Mutations in an antibody Fv against archaeal ATP synthase subunit alpha

A loop tyrosine stood out in the binding site on the target, ATP synthase subunit alpha from Archaea, where it met both CDR-H1 and CDR-H3 of the starting antibody. All structures and binding effects described here were predicted, and none was measured.

Target sequence, possibly a single domain: MSAEIFKVAGPVVVATGMDAQMYDVVYVGKEELMGEVIQIEGEKSYIQVYEDTTGVKPGEPVKKHRTTTIRRTRSGPTRLDL

Starting design: VH: QVQLQESGPGLVKPSETLSLTCTVSGFSVTYGPSHWVRQAPGKGLEWLGVIIIGVGAKYNTPFTSRLTISVDTSKNQFSLKLSSVTAADTAVYYCARTLRGAFDHWGQGTLVTVSS VL: EIVLTQSPDFQSVTPKEKVTITCRASQSVNSLLHWYQQKPDQSPKLLIKHASELESGIPSRFSGSGSGTDFTLTINSLEAEDAATYYCQQGYKRPVTFGQGTKLEIK

The predicted pose of the binder on its target:
């Protein structure tokens, strides 16, 4: 099943079609912005995005990231591949 | 350097509203859940609630009728208001942030005493 | 709500001993169980996240294990500075809950 953006609400993106668990690390949109799952309601996964979501549109892809370490930066957590 | 700092009155009269502000530096309140946690003197930690921009506030069940958590992104702050306080609300109040469900940053805490 | 029960409530220990603190959840929290240290008049400090991941800057004598409902914090060779109260916390399901705390004192 292909996960995609249902709605953009400021720094939070709502996705459908994703078999997600709480706190899964995900990549949002064509630019693959990093985020984490912070709420699940039925078919909807709510994703806190760590970067500016300007330009992210409904229908763009969302994908789960393989496990990696995240640490905070000036704007918030960022990807850290070890 | 990430810092959170609670501010507000340390003494509140019974039946009035407890109001606190958490000022955040080193990261943006926009990007992550912002929590309030309290600790009565000599007692354990009690989660009060969280605000998530784009989702809203969620409160621990005992507080749903009295607690409001809000955020001001232009000032990089989030706030707590707890109405109709009693002596049972005397506690150290912490603001905190989570990453993947763990509280990795805490404010220093501020004691609020509810007394006549 | 998910209740976290710690054991023991209190322990008086000699430096350099191994200390084990347990946390039992009333239902599974998978690996979303975290440990904090709190010294008098200080904020809690994150030690272990996600059951077994050591937080940056925390000494390697601290370790965590477990999943599901049963979790353990271990201090291998206790130091005097480790006298504190220790809390477990789950973030798997709202409301967020903490264990009742375990106070460690040094003899």
């Amino acid at each position: 099943m292909s996960a995609e953006i249902f709605k953009v609400a400021g720094p939070v993106v709502v996705a459908t079609g994703m078999d997600a668990q709480m706190y899964d690390v995900v990549y949002v949109g064509k630019e693959e912005l990093m985020g984490e799952v912070i709420q699940i309601e039925g078919e909807k996964s709510y994703i806190q995005v760590y970067e500016d979501t300007t330009g992210v549109k409904p229908g763009e892809p969302v994908k789960k990231h393989r496990t990696t370490t995240i640490r905070r930066t000036r704007s918030g957590p960022t990807r850290l591949d070890l | 350097q990430v810092q959170l700092q609670e501010s507000g009155p340390g003494l509140v009269k019974p039946s009035e509203t407890l109001s606190l502000t958490c000022t955040v530096s080193g990261f943006s309140v926009t990007y992550g859940p912002s929590h309030w946690v309290r600790q009565a003197p000599g007692k354990g930690l009690e989660w009060l609630g969280v605000i998530i921009i784009g989702v809203g506030a969620k409160y621990n069940t005992p507080f749903t009728s009295r607690l409001t958590i809000s955020v001001d992104t232009s000032k990089n702050q989030f706030s707590l208001k707890l109405s109709s306080v009693t002596a049972a609300d005397t506690a150290v109040y912490y603001c905190a942030r989570t990453l993947r469900g763990a509280f990795d940053h805490w404010g220093q805490g501020t004691l609020v005493t509810v007394s006549s | 709500e998910i209740v976290l029960t710690q054991s023991p409530d209190f322990q008086s220990v000699t430096p350099k001993e191994k200390v084990t603190i347990t946390c039992r959840a009333s239902q599974s929290v998978n690996s979303l169980l975290h440990w904090y240290q709190q010294k008098p008049d200080q904020s809690p400090k994150l030690l272990i996240k996600h059951a077994s991941e050591l937080e940056s800057g925390i000494p390697s004598r601290f370790s965590g294990s477990g999943s599901g409902t049963d979790f353990t914090l271990t201090i291998n060779s206790l130091e005097a500075e480790d006298a504190a109260t220790y809390y477990c916390q789950q973030g798997y399901k709202r409301p967020v809950t903490f264990g009742q705390g375990t106070k460690l004192e040094i003899k």

Numbering runs sequentially along each chain, with binder residues labelled VH or VL and all others belonging to the target. The loop tyrosine, Tyr50, lay against VH Tyr31 and VH Leu99. Nearby, Gln48 hydrogen-bonded to the CDR-H1 backbone, while CDR-H2 covered the nonpolar Pro11, Val12 and Ile38. Another loop tyrosine, Tyr23, met VH Arg100 and VL Leu32.

Candidate 1. VH Gly32Tyr put an aromatic ring on a CDR-H1 residue whose backbone had hydrogen-bonded to Gln48. Its predicted effect was to strengthen binding greatly over the starting design. The pose shifted: the new ring rested against Tyr50, and VH Tyr31 gained a backbone hydrogen bond to Gln48 and contact with Asp52. Burying aromatic surface against Tyr50 probably helped, as may the repositioning of the loop. The mutation was carried forward.

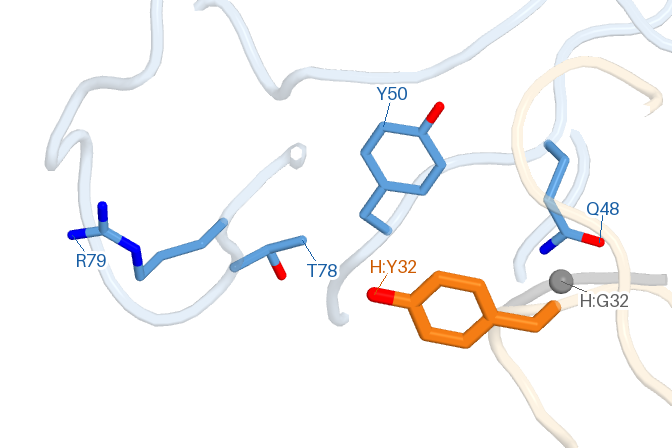
VH Gly32Tyr is shown with the old residue in gray, the new side chain in orange, and target Gln48, Tyr50, Thr78 and Arg79 in blue. In every panel, a dashed line is a polar contact in that particular model; a bond that most other predictions lack is treated as absent in the text.

Candidate 2. VH Arg100Trp replaced a CDR-H3 arginine that lay against Tyr23, Val25 and Glu36. Its side chain had hydrogen-bonded to the Tyr23 backbone, and its own backbone to Glu36. According to the prediction, the mutation made the binder far worse at holding the target, and it was dropped. No reliable pose emerged. A rigid, neutral indole probably could not stand in for a flexible, positive hydrogen-bond donor beside acidic Glu36.

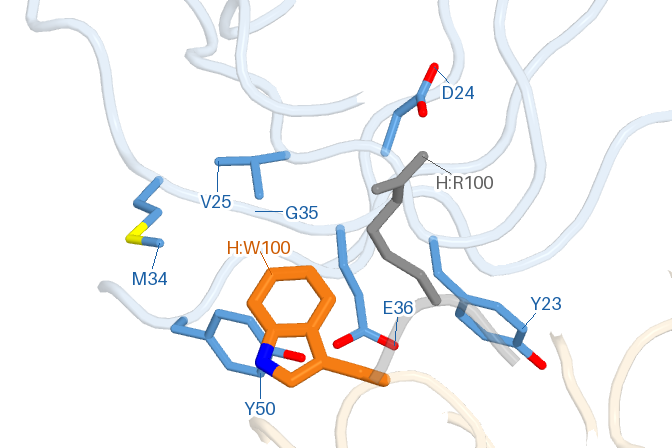
VH Arg100Trp is shown with target Tyr23, Val25, Glu36 and Tyr50.

Candidate 3. VH Tyr31Pro changed a residue that touched Pro11, Tyr50, Glu51 and Asp52 and bonded to Gln48 through its backbone. In simulations of the complex, this variant bound far less favorably than the best design so far and was set aside. Its placement on the target was uncertain. Losing the broad ring was a likely cause, and proline, which restricts the backbone and lacks an amide hydrogen, may also have distorted CDR-H1.

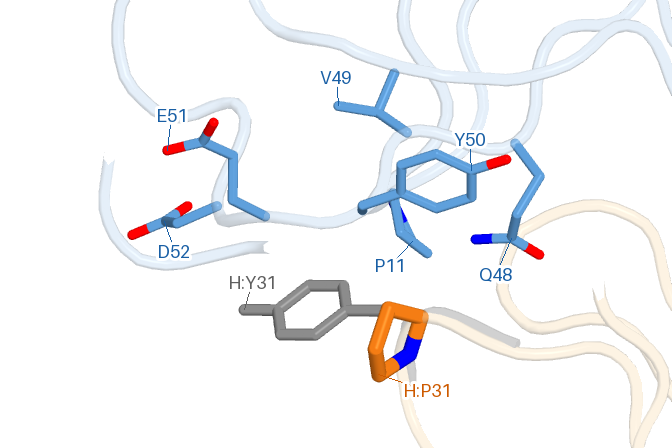
VH Tyr31Pro is laid onto the earlier design's pose, with target Pro11, Gln48, Tyr50, Glu51 and Asp52.

Candidate 4. VH Thr30Arg was paired with VL Glu53Lys in CDR-H2's counterpart on the light chain, CDR-L2. The threonine had touched Pro11 and made a backbone hydrogen bond to Gln48, while the glutamate only grazed Leu82. Predicted binding with the pair improved, and both were kept. VH Arg30 retained the Gln48 bond without the Pro11 contact, and VL Lys53 lay loosely beside Arg79, Leu80 and Leu82. These contacts did not explain the gain. Added positive charge may have suited a site with several acidic residues, but neither mutation could be credited alone.

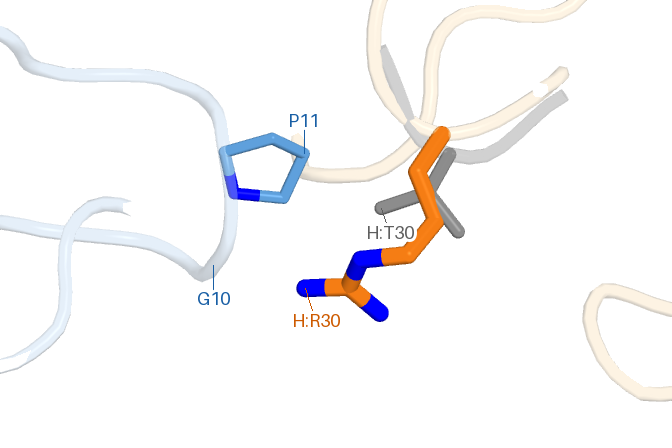
VH Thr30Arg is shown with target Gly10 and Pro11.

Candidate 5. VL Tyr92Leu altered a CDR-L3 residue that only brushed Met22. Carrying it, the binder was essentially unchanged in computed binding relative to the best design so far, so the tyrosine stayed. The leucine settled against Met22, and VH Pro33 gained contact with Gln48. Leucine suits a methionine neighbor, but the closer fit apparently offered no net advantage.

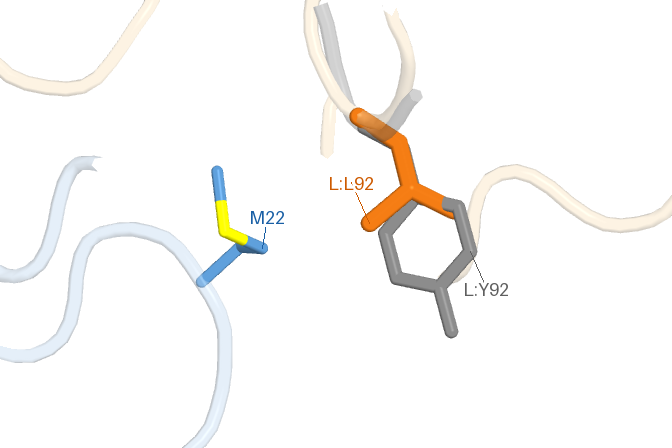
VL Tyr92Leu is shown with target Met22.

Candidate 6. VH Gly101Ile added a branched side chain where CDR-H3 made only faint contact with Tyr23 and Glu36. The variant was predicted to bind the target far worse and was discarded. It could not be placed with confidence. The position may have had little room for a large side chain, or the loop may have needed a backbone shape that glycine adopts more easily.

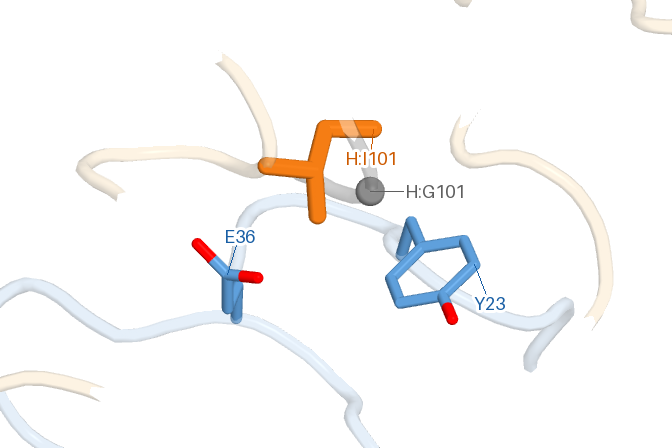
VH Gly101Ile is shown with target Tyr23 and Glu36.

Candidate 7. VH Arg30Ser shortened a residue that held Gln48 through its backbone. What this did to modelled binding was leave it about as it was, and the arginine remained. The serine kept the Gln48 bond and touched Pro11, while VH Tyr32 lost a contact it had by then made with Pro77. Since the hydrogen bond came from the main chain, side-chain length and charge probably mattered little here.

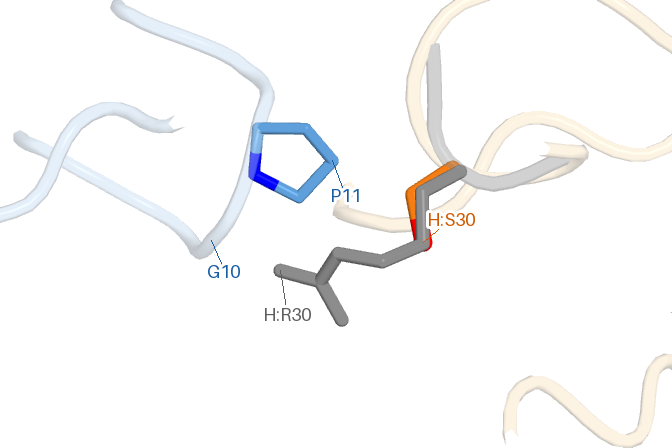
VH Arg30Ser is shown with target Gly10 and Pro11.

Candidate 8. VH Arg100Lys exchanged one positive side chain for another. The arginine now hydrogen-bonded to the backbones of Tyr23 and Leu82 and lay against Val25, Glu36 and Leu82. By the prediction, lysine left the binder much worse at holding the target, and it was not kept. It touched Tyr23, Val25 and Leu82 and preserved the backbone bond to Glu36, and VH Pro33 reached Gln48. The side-chain hydrogen bonds were gone, however. Charge alone seemed insufficient without arginine's flat guanidinium group, which can donate hydrogen bonds in several directions.

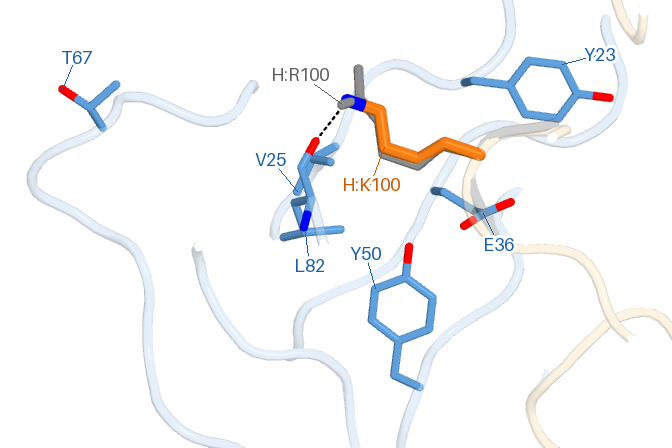
VH Arg100Lys is shown with target Tyr23, Val25, Glu36 and Leu82.

Candidate 9. VH Pro33Leu and VH Gly101Tyr were made together. The proline had lightly touched Ile38 and Gln48, and the glycine had skimmed Tyr23 and Glu36. In the simulated complex, the variant bound far less favorably than the best design so far, and the pair was rejected. VH Leu33 fitted against Ile38 and Gln48, whereas VH Tyr101 hardly reached Glu36. Candidate 6 cast suspicion on the loss of glycine, although this pair alone could not separate the effects.

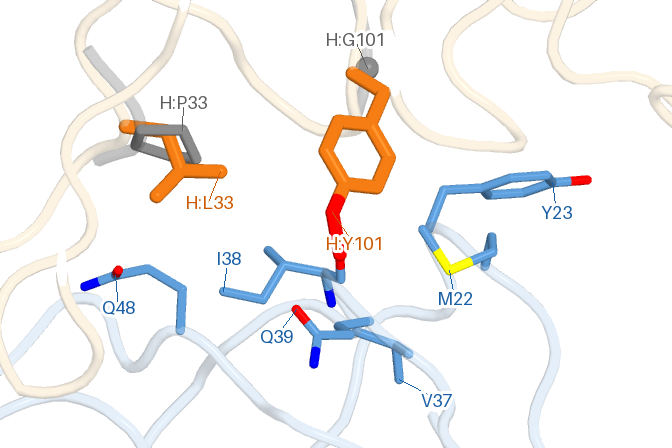
VH Pro33Leu and VH Gly101Tyr are shown with target Met22, Tyr23, Ile38 and Gln48.

Candidate 10. VH Tyr31Val came with VH Pro33Phe. This removed the ring lying against Pro11, Tyr50, Glu51 and Asp52 and added one where proline had grazed Ile38 and Gln48. Computed binding with the pair worsened sharply, and neither was retained. There was no dependable pose to inspect. Valine may have been too short to replace tyrosine, phenylalanine may have been too bulky for its position, or both.

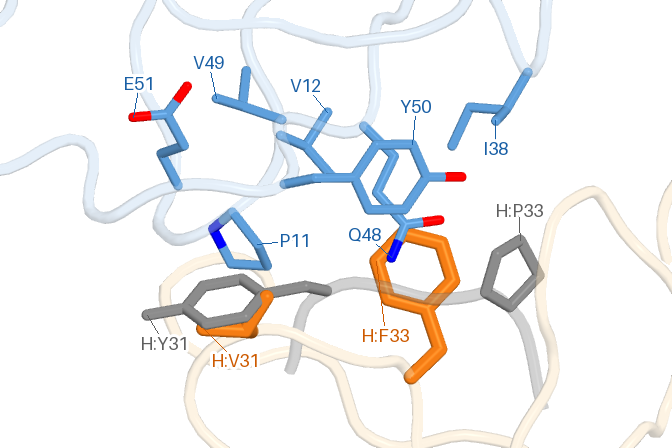
VH Tyr31Val and VH Pro33Phe are shown with target Pro11, Ile38, Gln48, Tyr50 and Glu51.

Candidate 11. VH Leu99Asn put a polar amide where the CDR-H3 leucine nestled among Tyr50, Pro77, Asp81 and Leu82. Carrying it, the binder was severely impaired in predicted binding relative to the best design so far, and the leucine stayed. The bound arrangement was uncertain. Asparagine is close to leucine in size, so its polarity probably suited these largely hydrophobic neighbors poorly.

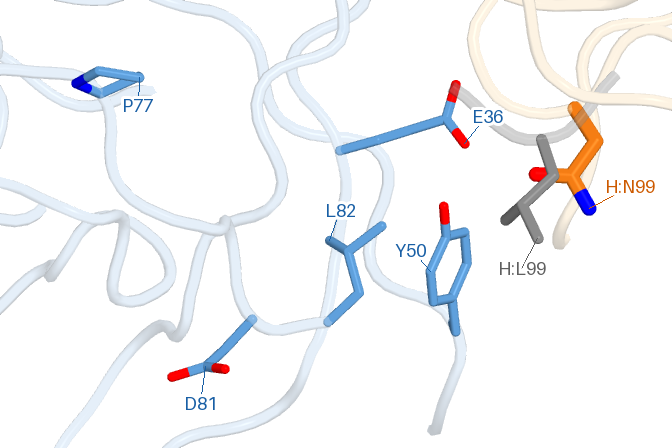
VH Leu99Asn is shown with target Tyr50, Pro77, Asp81 and Leu82.

Candidate 12. VH Leu99Tyr placed a larger, aromatic residue in the same cluster of Tyr50, Pro77, Asp81 and Leu82. The variant was expected to bind the target worse and was passed over. Of those contacts, the tyrosine kept only Tyr50. VH Pro33 gained contact with Gln48, but VH Tyr32 lost Pro77, and VH Arg100 lost both its packing and its hydrogen bond with Leu82. The ring seemed to fit less well than leucine, loosening the hold on the target's C-terminal stretch.

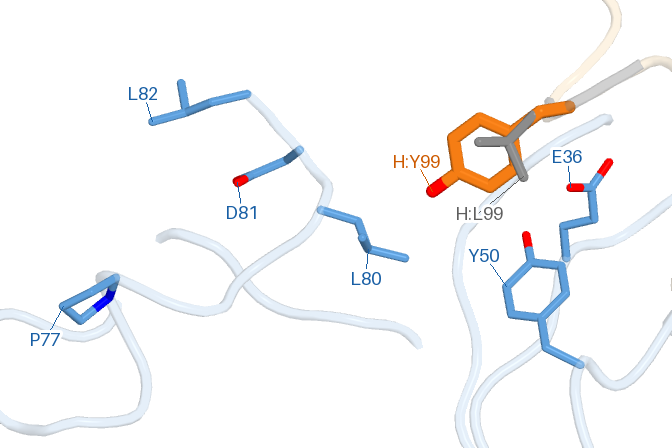
VH Leu99Tyr is shown with target Tyr50, Pro77, Leu80, Asp81 and Leu82.

Candidate 13. VH Tyr31Met was combined with VH Lys58Leu in CDR-H2. The tyrosine had spanned Pro11, Tyr50, Glu51 and Asp52, while the lysine scarcely met Gln39. The modelled effect of the pair was to weaken binding, and both were dropped. VH Met31 kept Tyr50, Glu51 and the backbone bond to Gln48 but lost Pro11 and Asp52. VH Leu58 stayed marginal, and VH Pro33 gained contact with Gln48. Methionine's narrower coverage was the likelier cause, though it was not tested alone.

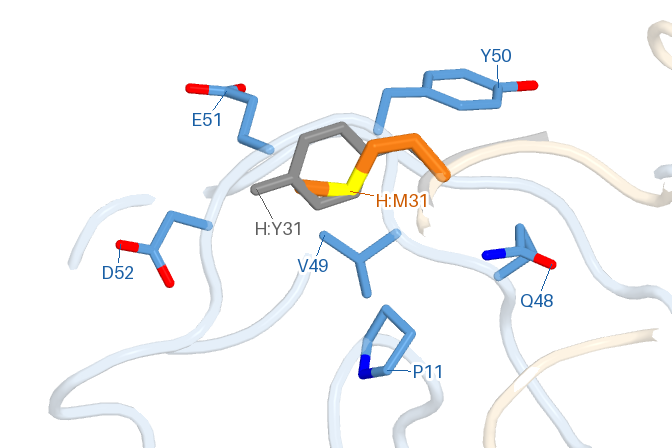
VH Tyr31Met is shown with target Pro11, Gln48, Tyr50, Glu51 and Asp52.

Candidate 14. VH Pro33Leu was made by itself, at the proline that only brushed Ile38 and Gln48. According to the prediction, it made the binder better at holding the target, and it was carried forward. The leucine sat against both strand residues, probably filling space beside nonpolar Ile38 that proline had left open. Candidate 9 differed from this one only by VH Gly101Tyr, which tied that earlier loss to replacing the glycine.

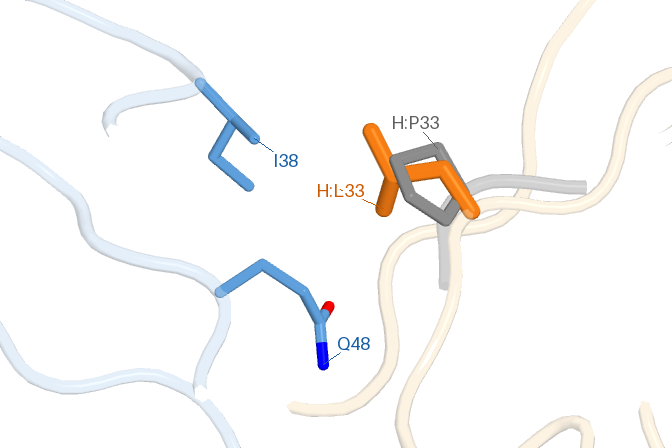
VH Pro33Leu is shown with target Ile38 and Gln48.

Candidate 15. VH Leu33Tyr and VH Gly54Val enlarged the leucine lying on Ile38 and Gln48 and a CDR-H2 glycine that just reached Ala9. In simulations, the variant bound far less favorably than the best design so far and was set aside. No trustworthy pose was obtained. A ring may have crowded the strand surface, as suspected in candidate 10, but valine could equally have strained CDR-H2.

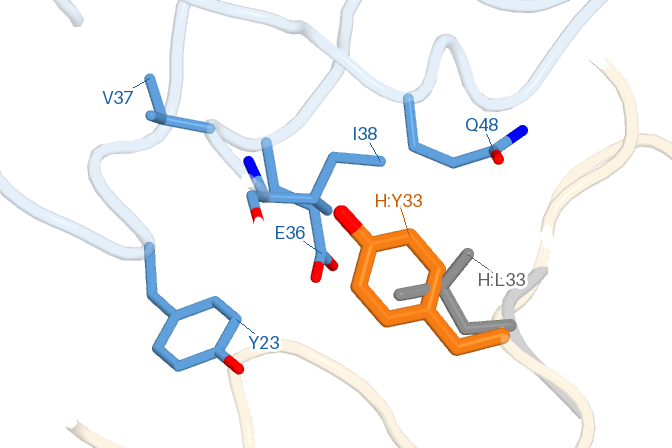
VH Leu33Tyr is laid onto the earlier design's pose, with target Tyr23, Glu36, Ile38 and Gln48.

Candidate 16. VH Arg30Gln removed the charge from a residue that now touched Pro11 as well as bonding to Gln48 through its backbone. Predicted binding with the mutation held about level, and the arginine was retained. The glutamine kept the Gln48 bond and lost the Pro11 contact. As with serine, the main chain appeared to matter more than the side chain.

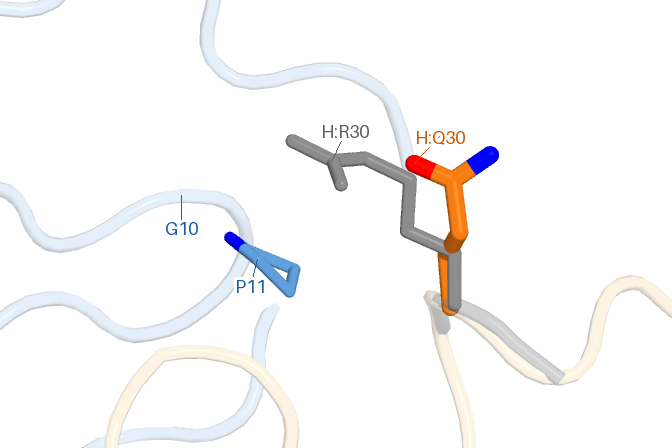
VH Arg30Gln is shown with target Gly10 and Pro11.

The best design overall was candidate 14, carrying VH Thr30Arg, VH Gly32Tyr, VH Pro33Leu and VL Glu53Lys. It was predicted to bind far better than the starting design, and its interface was modelled with confidence.

Final design: VH: QVQLQESGPGLVKPSETLSLTCTVSGFSVRYYLSHWVRQAPGKGLEWLGVIIIGVGAKYNTPFTSRLTISVDTSKNQFSLKLSSVTAADTAVYYCARTLRGAFDHWGQGTLVTVSS VL: EIVLTQSPDFQSVTPKEKVTITCRASQSVNSLLHWYQQKPDQSPKLLIKHASKLESGIPSRFSGSGSGTDFTLTINSLEAEDAATYYCQQGYKRPVTFGQGTKLEIK

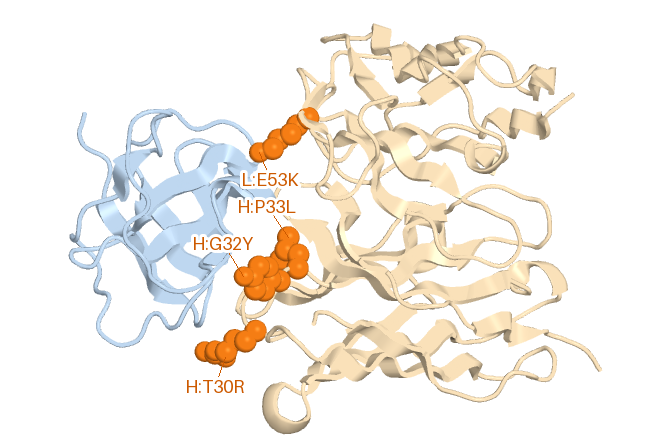
The whole final complex is shown with the target in pale blue, the binder in pale orange, and the side chains that differ from the start as orange spheres.

Against this target, the predictions favored surrounding Tyr50 with aromatic and aliphatic side chains. VH Tyr31 stretched from Pro11 to Asp52, VH Tyr32 bridged Tyr50 and Pro77, and VH Leu99 linked Tyr50 to the C-terminal stretch. They also favored leucine at VH 33, against Ile38 and Gln48, and specifically arginine at VH 100, beside Glu36 and bonded to the backbones of Tyr23 and Leu82. VH 30 accepted arginine, serine or glutamine, each keeping the backbone bond to Gln48, and VL 92 accepted tyrosine or leucine.

Other contacts supported the final model without being tested individually. VH Ile52, VH Ile53 and VH Val55 covered Ile38, Pro11 and Val12, while VL Leu32 and VL Gly91 held Tyr23. VL Arg94 hydrogen-bonded to Gln39 and the Ile38 backbone, and VL Lys49 and VL Lys53 to the backbones of Asp81 and Leu80, respectively.

The predictions disfavored bulky replacements for VH Gly101, lysine or tryptophan at VH 100, asparagine or tyrosine at VH 99, and proline at VH 31. Valine or methionine at VH 31, aromatic rings at VH 33 and valine at VH 54 also looked unfavorable, though that evidence came only from paired mutations.